Designing an antibody against a LytTR domain protein

The target is a LytTR family transcriptional regulator DNA-binding domain-containing protein from Phocaeicola plebeius, possibly just one domain of it. Its site combines loops, strands and a little helix, with many tyrosines and histidines.

Target sequence: MGNLRVLHSNHIGYFKYISTKKSWEIALTDGSFVRLKGNLRAKNLCAYNDRFIQIHQSYIINIQYLCMIQNNHCIMYPPFHHIYELCISQKYKRELTAYFYQF

Starting antibody Fv: VH: QVQLQQSGPGLVKPSQTLSLTCGISGDSITSPYTAWNWLRQSPSRGLEWLGRTIYFSSWINDYAVSMKSRITINPDTSRNQFSLQLNSVTPEDTAVYYCAREHIKKTETGYEPEMVWGRGTLVTVSS VL: QSVLTQPPSASGTPGQRVTISCSGSSSLSDHPVINWYQQVPGKPPKLLIYYTSKRPSGVSDRFSGSKSGTSASLAISGLQSEDEADYYCEAFDLSIRTTVFGGGTKLTVL

Modelled complex:
Amino acid sequence: MGNLRVLHSNHIGYFKYISTKKSWEIALTDGSFVRLKGNLRAKNLCAYNDRFIQIHQSYIINIQYLCMIQNNHCIMYPPFHHIYELCISQKYKRELTAYFYQF
Amino acid sequence: QVQLQQSGPGLVKPSQTLSLTCGISGDSITSPYTAWNWLRQSPSRGLEWLGRTIYFSSWINDYAVSMKSRITINPDTSRNQFSLQLNSVTPEDTAVYYCAREHIKKTETGYEPEMVWGRGTLVTVSS
Amino acid sequence: QSVLTQPPSASGTPGQRVTISCSGSSSLSDHPVINWYQQVPGKPPKLLIYYTSKRPSGVSDRFSGSKSGTSASLAISGLQSEDEADYYCEAFDLSIRTTVFGGGTKLTVL
């Protein structure tokens, strides 16, 4: 996947799985979206950088931008502070709670 | 199309609470991708962000660190408005206060921000 | 302490290109996003540049933004009399976990 190889991790806010396209999409700090090839899976993306943490079957966040967790929502720093879809599913809740308490 | 109507007193005595209201027409206060901000502007301190409220299935408030001990932003869905309360004011709180709608439009290629500001309300803190 | 520093004034003649700087420290290096606002006297600020270099719909392409290291720049080409206004940069400052504005630059068109 050429686009992921050239992107610096500090420009990546989160990944969203697009079920109709069967692929992951990156939300970047410049407000743009970048679609990845359909053969990439969540574990491949999380292996790219230890700051990429899966919170939901359809969402992976860059914790560099994580501001707080409230009511199972990941509230992000600007420019991602409007993004309301970053909900934590029960499968991933325990891991993120432990990470949040480390800070 | 979206308009913000500000209201509230223009004169407040020191140590009292400043209260302002921002009414919204042309949009719902629970609209997704939308943050409802309060800011202020004075000659001595310039432009300052005070805080915001956002609806993510429940209300999420975020305040400037310097203001956290004195500020409350209250959304009111039944009246489609949001208010600012600032406690224990001093003359340094004299400013023009603005409410602002900060919205992002999601497109196929990315996010496109838009802003709508209220007209501003001068609040003078004086005995 | 992270403070966004702008020159208090700038000037140019019609048709010229003017740049307005916005200097920070680690806050600009750590967060890649700078926004710019234009304020005509007596009116509220208006969003001019977002995501460092992008323009909202309805903003002239004479306005452009850029960032390098701890410094950001707003450029106005083909200067016009209606560009006479105050200009503010804005960024999220991670060290104090809040949004901050520069002190503003008064642009005079001679």

Antibody residues carry H: for the heavy chain or L: for the light, and are numbered sequentially along each chain. Target residues have no prefix. All structures and binding effects here are computed, not measured, and may be mistaken. Each design is built from and compared with the working design, the best one so far.

Would combining H:Y33L, H:Y111V and L:Y51T hurt the binder's grip on the target?

Result: Yes, it is predicted to weaken binding, and the edits are dropped. In CDR-H1, H:Y33 lies against I83, Y84 and E85 and hydrogen-bonds to E85, whereas leucine keeps only Y84. In CDR-H3, H:Y111 bonds to Y14 and the G31 backbone and touches F33 and I83; valine holds none of these. In CDR-L2, threonine keeps D30 but loses G31 and P79. The antibody shifts, probably because the smaller side chains cannot replace the rings.

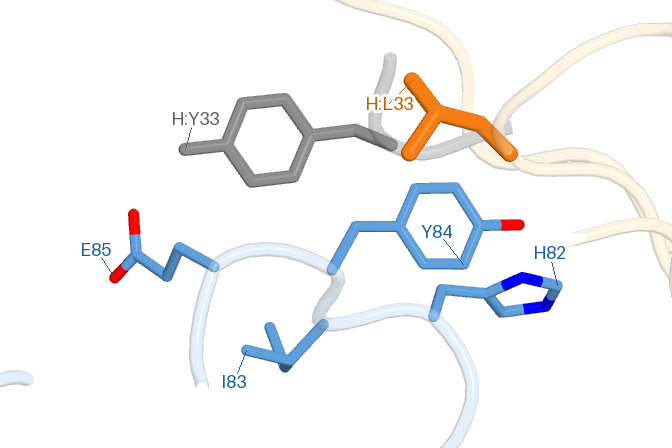
H:Y33L beside H82, I83, Y84 and E85, with the old side chain gray, the new one orange and target residues blue. Dashes in these pictures mark polar contacts in a single prediction; a bond that most other predictions lack is treated as absent in the text.

How does H:K106E with H:E108V and H:Y111N look for binding?

Result: Poor; predicted binding deteriorates, so the starting design stays. H:K106 rests on F33 and forms a salt bridge with E85, which glutamate cannot do. Asparagine keeps the backbone bond to G31 but loses the tyrosine's side-chain contacts. H:E108 only grazes F33, so the other two CDR-H3 edits are likelier causes.

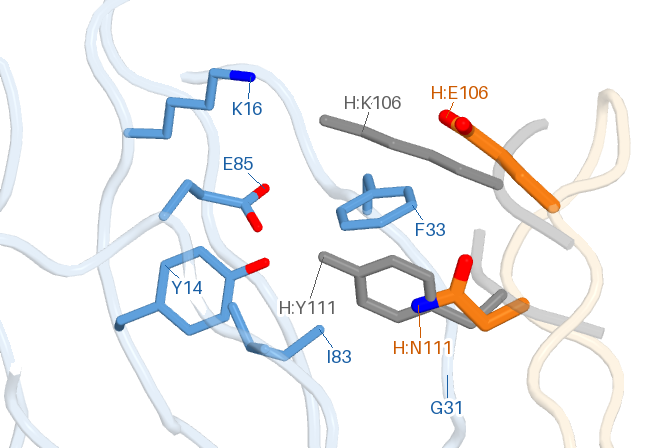
H:Y111N and H:K106E near Y14, K16, G31, F33, I83 and E85.

Would H:S57N, H:T109Y and L:F92L hurt how this binder sticks to the target?

Result: Yes, they are predicted to hurt badly and are discarded. H:S57 in CDR-H2 only brushes H73, H:T109 pairs backbone to backbone with F33, and L:F92 in CDR-L3 sits against Y77 and P78. The variant has no reliable bound structure, so no one edit can be blamed.

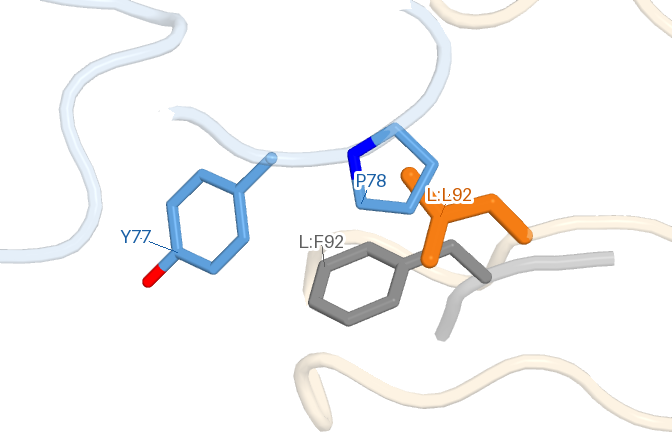
L:F92L beside Y77 and P78.

Would the variant with H:F56P and H:E102V loosen the binder's hold?

Result: Yes, predicted binding is far weaker, and neither edit stays. H:F56 covers H73, I75 and H82 through Y84, while H:E102 in CDR-H3 hydrogen-bonds to H81 and H82. The model cannot place this variant with confidence. Proline may distort CDR-H2, and valine's side chain cannot hydrogen-bond.

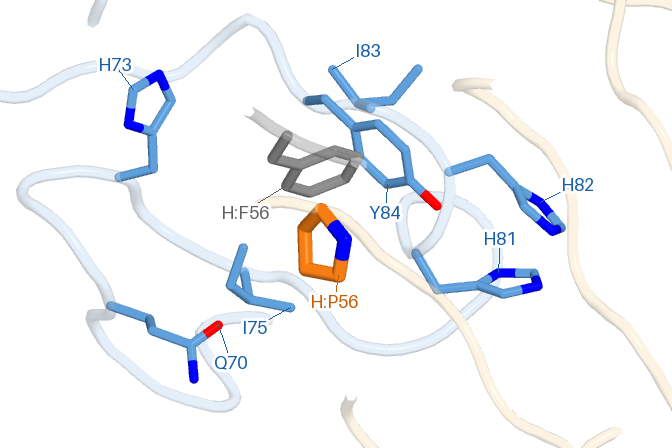
H:F56P among Q70, H73, I75 and H81 through Y84.

How does H:P32R look for binding?

Result: Promising: predicted binding improves, and the edit joins the working design. Proline in CDR-H1 simply touches Y84. Arginine keeps that contact and adds a hydrogen bond, the likely source of the gain. L:L94 also reaches Q64.

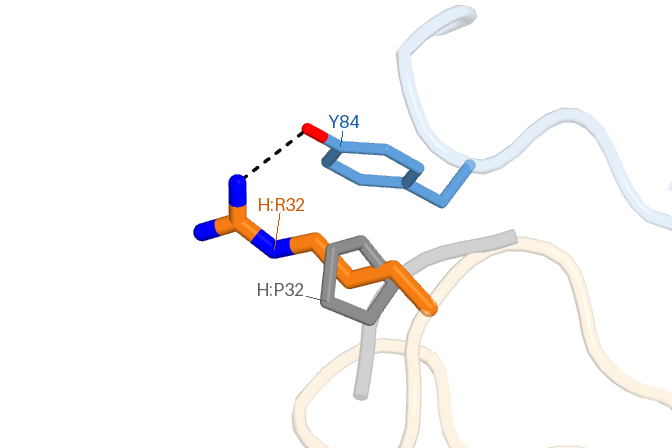
H:P32R beside Y84.

Would H:S57V together with H:T109V hurt binding?

Result: Yes, the pair is predicted to hurt and is set aside. H:V57 gains contact with N71, but H:V109 only skims G31, S32 and F33. The lost backbone bond to F33 may outweigh the new packing.

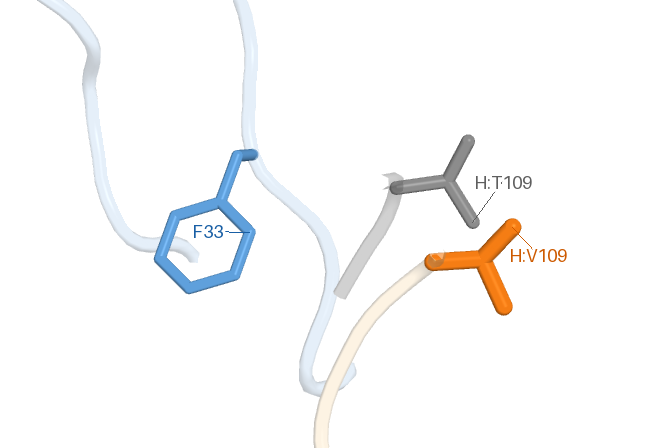
H:T109V beside F33.

Would H:I104T, L:Y51R and L:R97V weaken the binder's grip?

Result: Yes, the predicted loss is large, and all are rejected. H:I104 leans on H82, L:Y51 lies over D30 and G31, and L:R97 both touches and hydrogen-bonds to Y77. No dependable bound structure emerges, perhaps because several parts of the interface are disturbed at once.

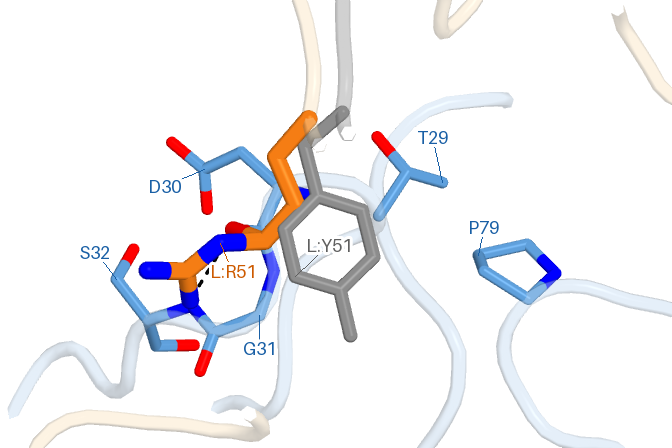
L:Y51R near T29 through S32 and P79.

How does H:Y33N with H:S57R and L:Y51N look for binding?

Result: Very poor; predicted binding drops sharply, so the working design stands. H:N33 hardly reaches H82 and Y84 and gives up I83 and E85, while neighboring H:R32 lets go of Y84. L:N51 bonds to the D30 backbone but loses G31, and H:R57 touches N71. The new contacts apparently cannot make up for the missing tyrosines.

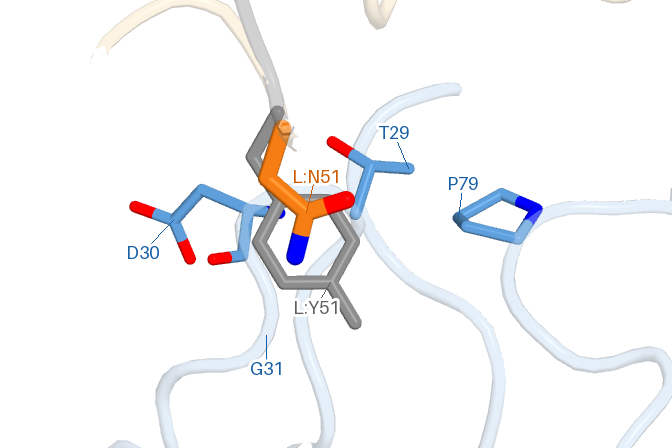
L:Y51N near T29, D30, G31 and P79.

Would L:F92K hurt how the antibody sticks?

Result: Yes, it is predicted to hurt severely and is not kept. The variant cannot be placed reliably on the target. Phenylalanine offers Y77 and P78 a flat, nonpolar face, and a flexible, charged lysine is probably a poor match for those rings.

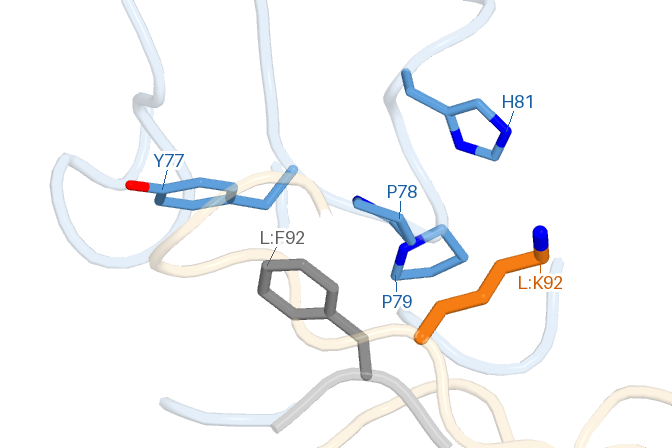
L:F92K, laid onto the earlier design's pose, near Y77, P78, P79 and H81.

Would the H:T109G variant hurt the binder's grip?

Result: Yes, it is expected to weaken binding, so threonine stays. Glycine loses the backbone bond to F33 and only brushes G31 and S32. The bonds from H:R32 to Y84 and H:Y33 to E85 also disappear, although the H:Y55 backbone gains one to Y84. A more flexible CDR-H3 may hold its backbone in place less well.

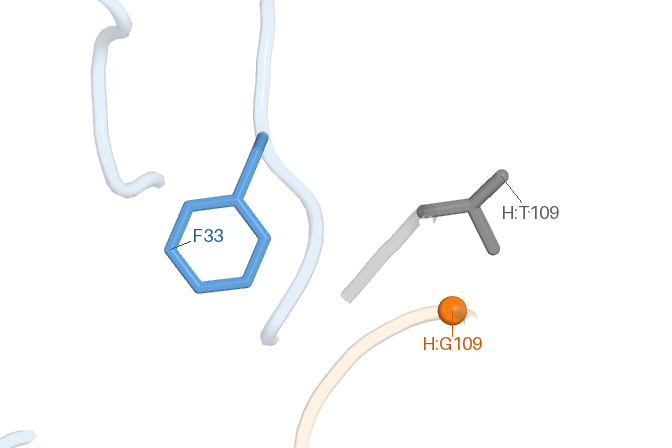
H:T109G beside F33.

How does H:F56V with H:I60V look for binding?

Result: Encouraging: predicted binding improves, and both CDR-H2 edits are carried forward. H:V56 gives up H82 and I83, keeps I75 and Y84, and picks up H73. H:V60 keeps M68 and I75 but leaves Q70, which now bonds to the H:W59 backbone. L:H31 also gains contacts with Y65 and the P78 backbone. Smaller nonpolar side chains may let the antibody settle better, though the two edits cannot be judged separately.

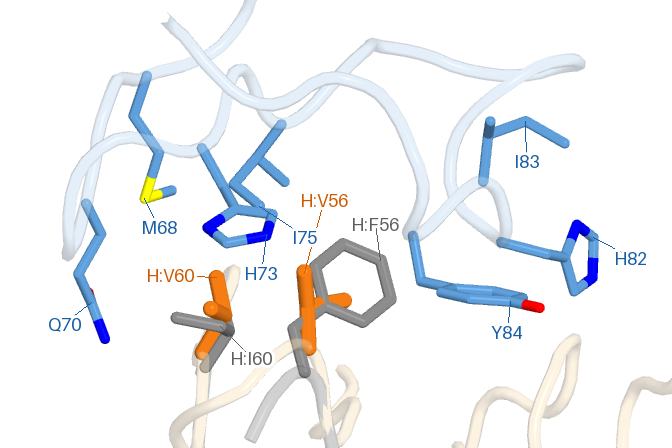
H:F56V and H:I60V among M68, Q70, H73, I75, H82, I83 and Y84.

Would L:H31F hurt how this binder sticks?

Result: No, the prediction shows no real effect, and the edit is not adopted. Phenylalanine in CDR-L1 loses the histidine's contacts with Y65 and P78, and CDR-L3 loses some of its hold on Y77. New contacts, from the L:S29 backbone to N10 and from L:L94 to Y65, may compensate.

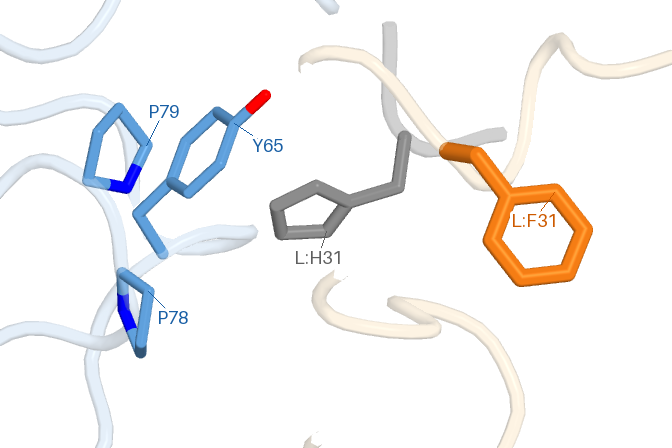
L:H31F near Y65, P78 and P79.

Would H:E102I weaken the binder's hold?

Result: Yes, predicted binding falls steeply, so glutamate remains. As with the earlier variant carrying valine here, no trustworthy bound structure appears, but this edit is made alone. H81 and H82 seem to need a polar partner, and isoleucine cannot replace the carboxylate's hydrogen bonding.

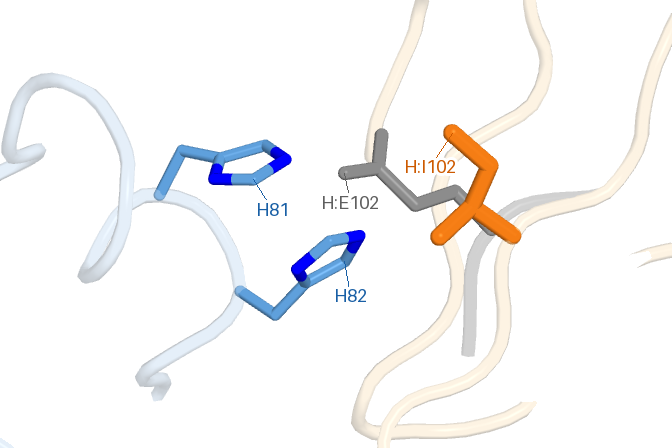
H:E102I beside H81 and H82.

How does H:T109I with L:K54S look for binding?

Result: Unremarkable, with predicted binding about level and the working design unchanged. Serine in CDR-L2 loses the lysine's bond to the D30 backbone at little apparent cost. Isoleucine preserves the backbone bond to F33, which suggests that this bond matters more than threonine's hydroxyl. The contacts do not explain why the similar valine loses it.

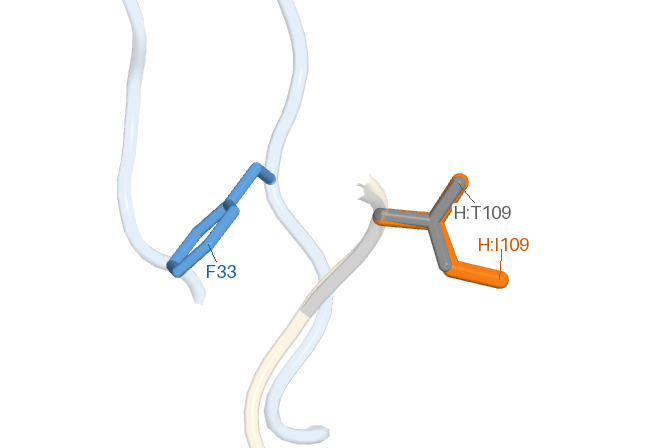
H:T109I beside F33.

Would H:K106R, L:H31G and L:V33P hurt how the antibody sticks?

Result: No, they are predicted to help, and all enter the working design. Arginine stays on F33 and near the like-charged K16, but its salt bridge is to E25 instead of E85. In CDR-L1, glycine trades the histidine's contacts for a backbone bond to T29, and proline touches P79 where valine touched T29. L:P32 and L:L94 now meet Y65. A reshaped light-chain loop may contribute, but the credit belongs to the set.

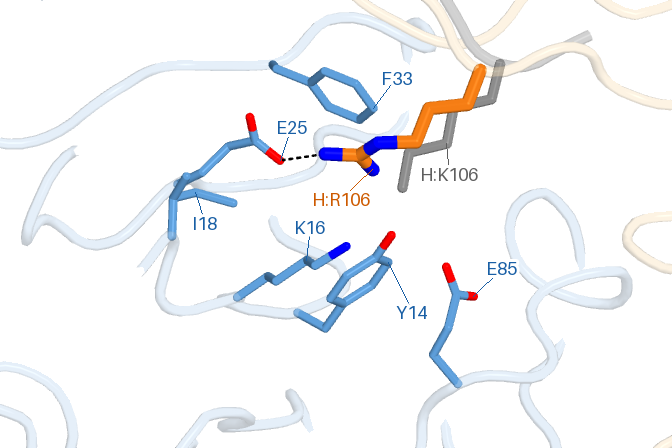
H:K106R among Y14, K16, I18, E25, F33 and E85.

Would H:I54P, L:P33V and L:L94D hurt the binder's grip?

Result: Yes, they are expected to weaken binding and are left out. H:P54 only grazes H81, as isoleucine does. Restoring valine at L:33 loses P79, and the neighboring residues lose T29 and Y65. Aspartate in CDR-L3 gives up leucine's packing against Q64 and Y65. The light-chain losses are the likelier explanation.

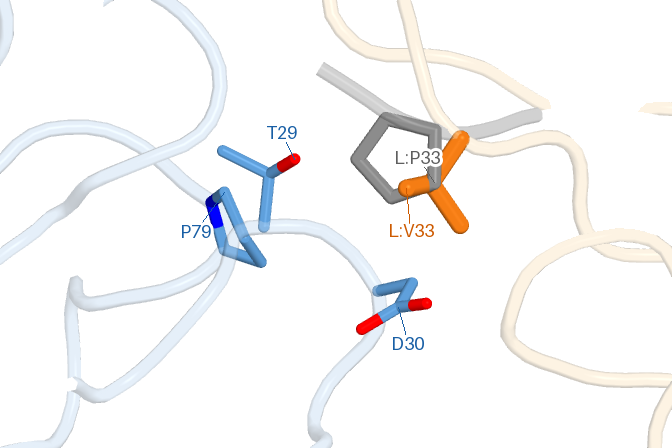
L:P33V near T29, D30 and P79.

The best design overall carries H:P32R, H:F56V, H:I60V, H:K106R, L:H31G and L:V33P. It is predicted to bind far better than the start, with a confidently modelled interface.

Final design: VH: QVQLQQSGPGLVKPSQTLSLTCGISGDSITSRYTAWNWLRQSPSRGLEWLGRTIYVSSWVNDYAVSMKSRITINPDTSRNQFSLQLNSVTPEDTAVYYCAREHIKRTETGYEPEMVWGRGTLVTVSS VL: QSVLTQPPSASGTPGQRVTISCSGSSSLSDGPPINWYQQVPGKPPKLLIYYTSKRPSGVSDRFSGSKSGTSASLAISGLQSEDEADYYCEAFDLSIRTTVFGGGTKLTVL

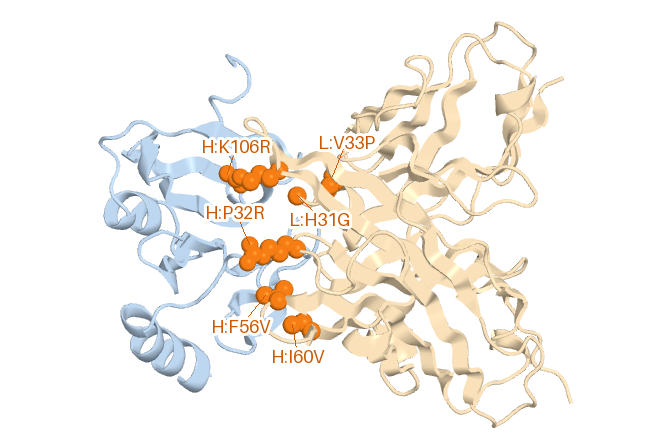
The final complex, with the target pale blue, the binder pale orange and side chains that differ from the start as orange spheres.

For this target, the predictions favor glutamate at H:102 facing H81 and H82, phenylalanine at L:92 against Y77 and P78, and arginine at H:32 bonding to Y84. They also favor a residue at H:109, such as threonine or isoleucine, that preserves the backbone bond to F33. Edits made singly support all four positions.

Grouped edits give less certain support for tyrosines at H:33, H:111 and L:51, valines at H:56 and H:60 over I75, and a positive charge at H:106 near E25 or E85. They also favor glycine at L:31, proline at L:33 and leucine at L:94 along the surface formed by T29, P79 and Y65. The predictions argue against a nonpolar residue at H:102, lysine at L:92, glycine at H:109, and combinations that remove interface tyrosines or put acidic side chains at H:106 or L:94.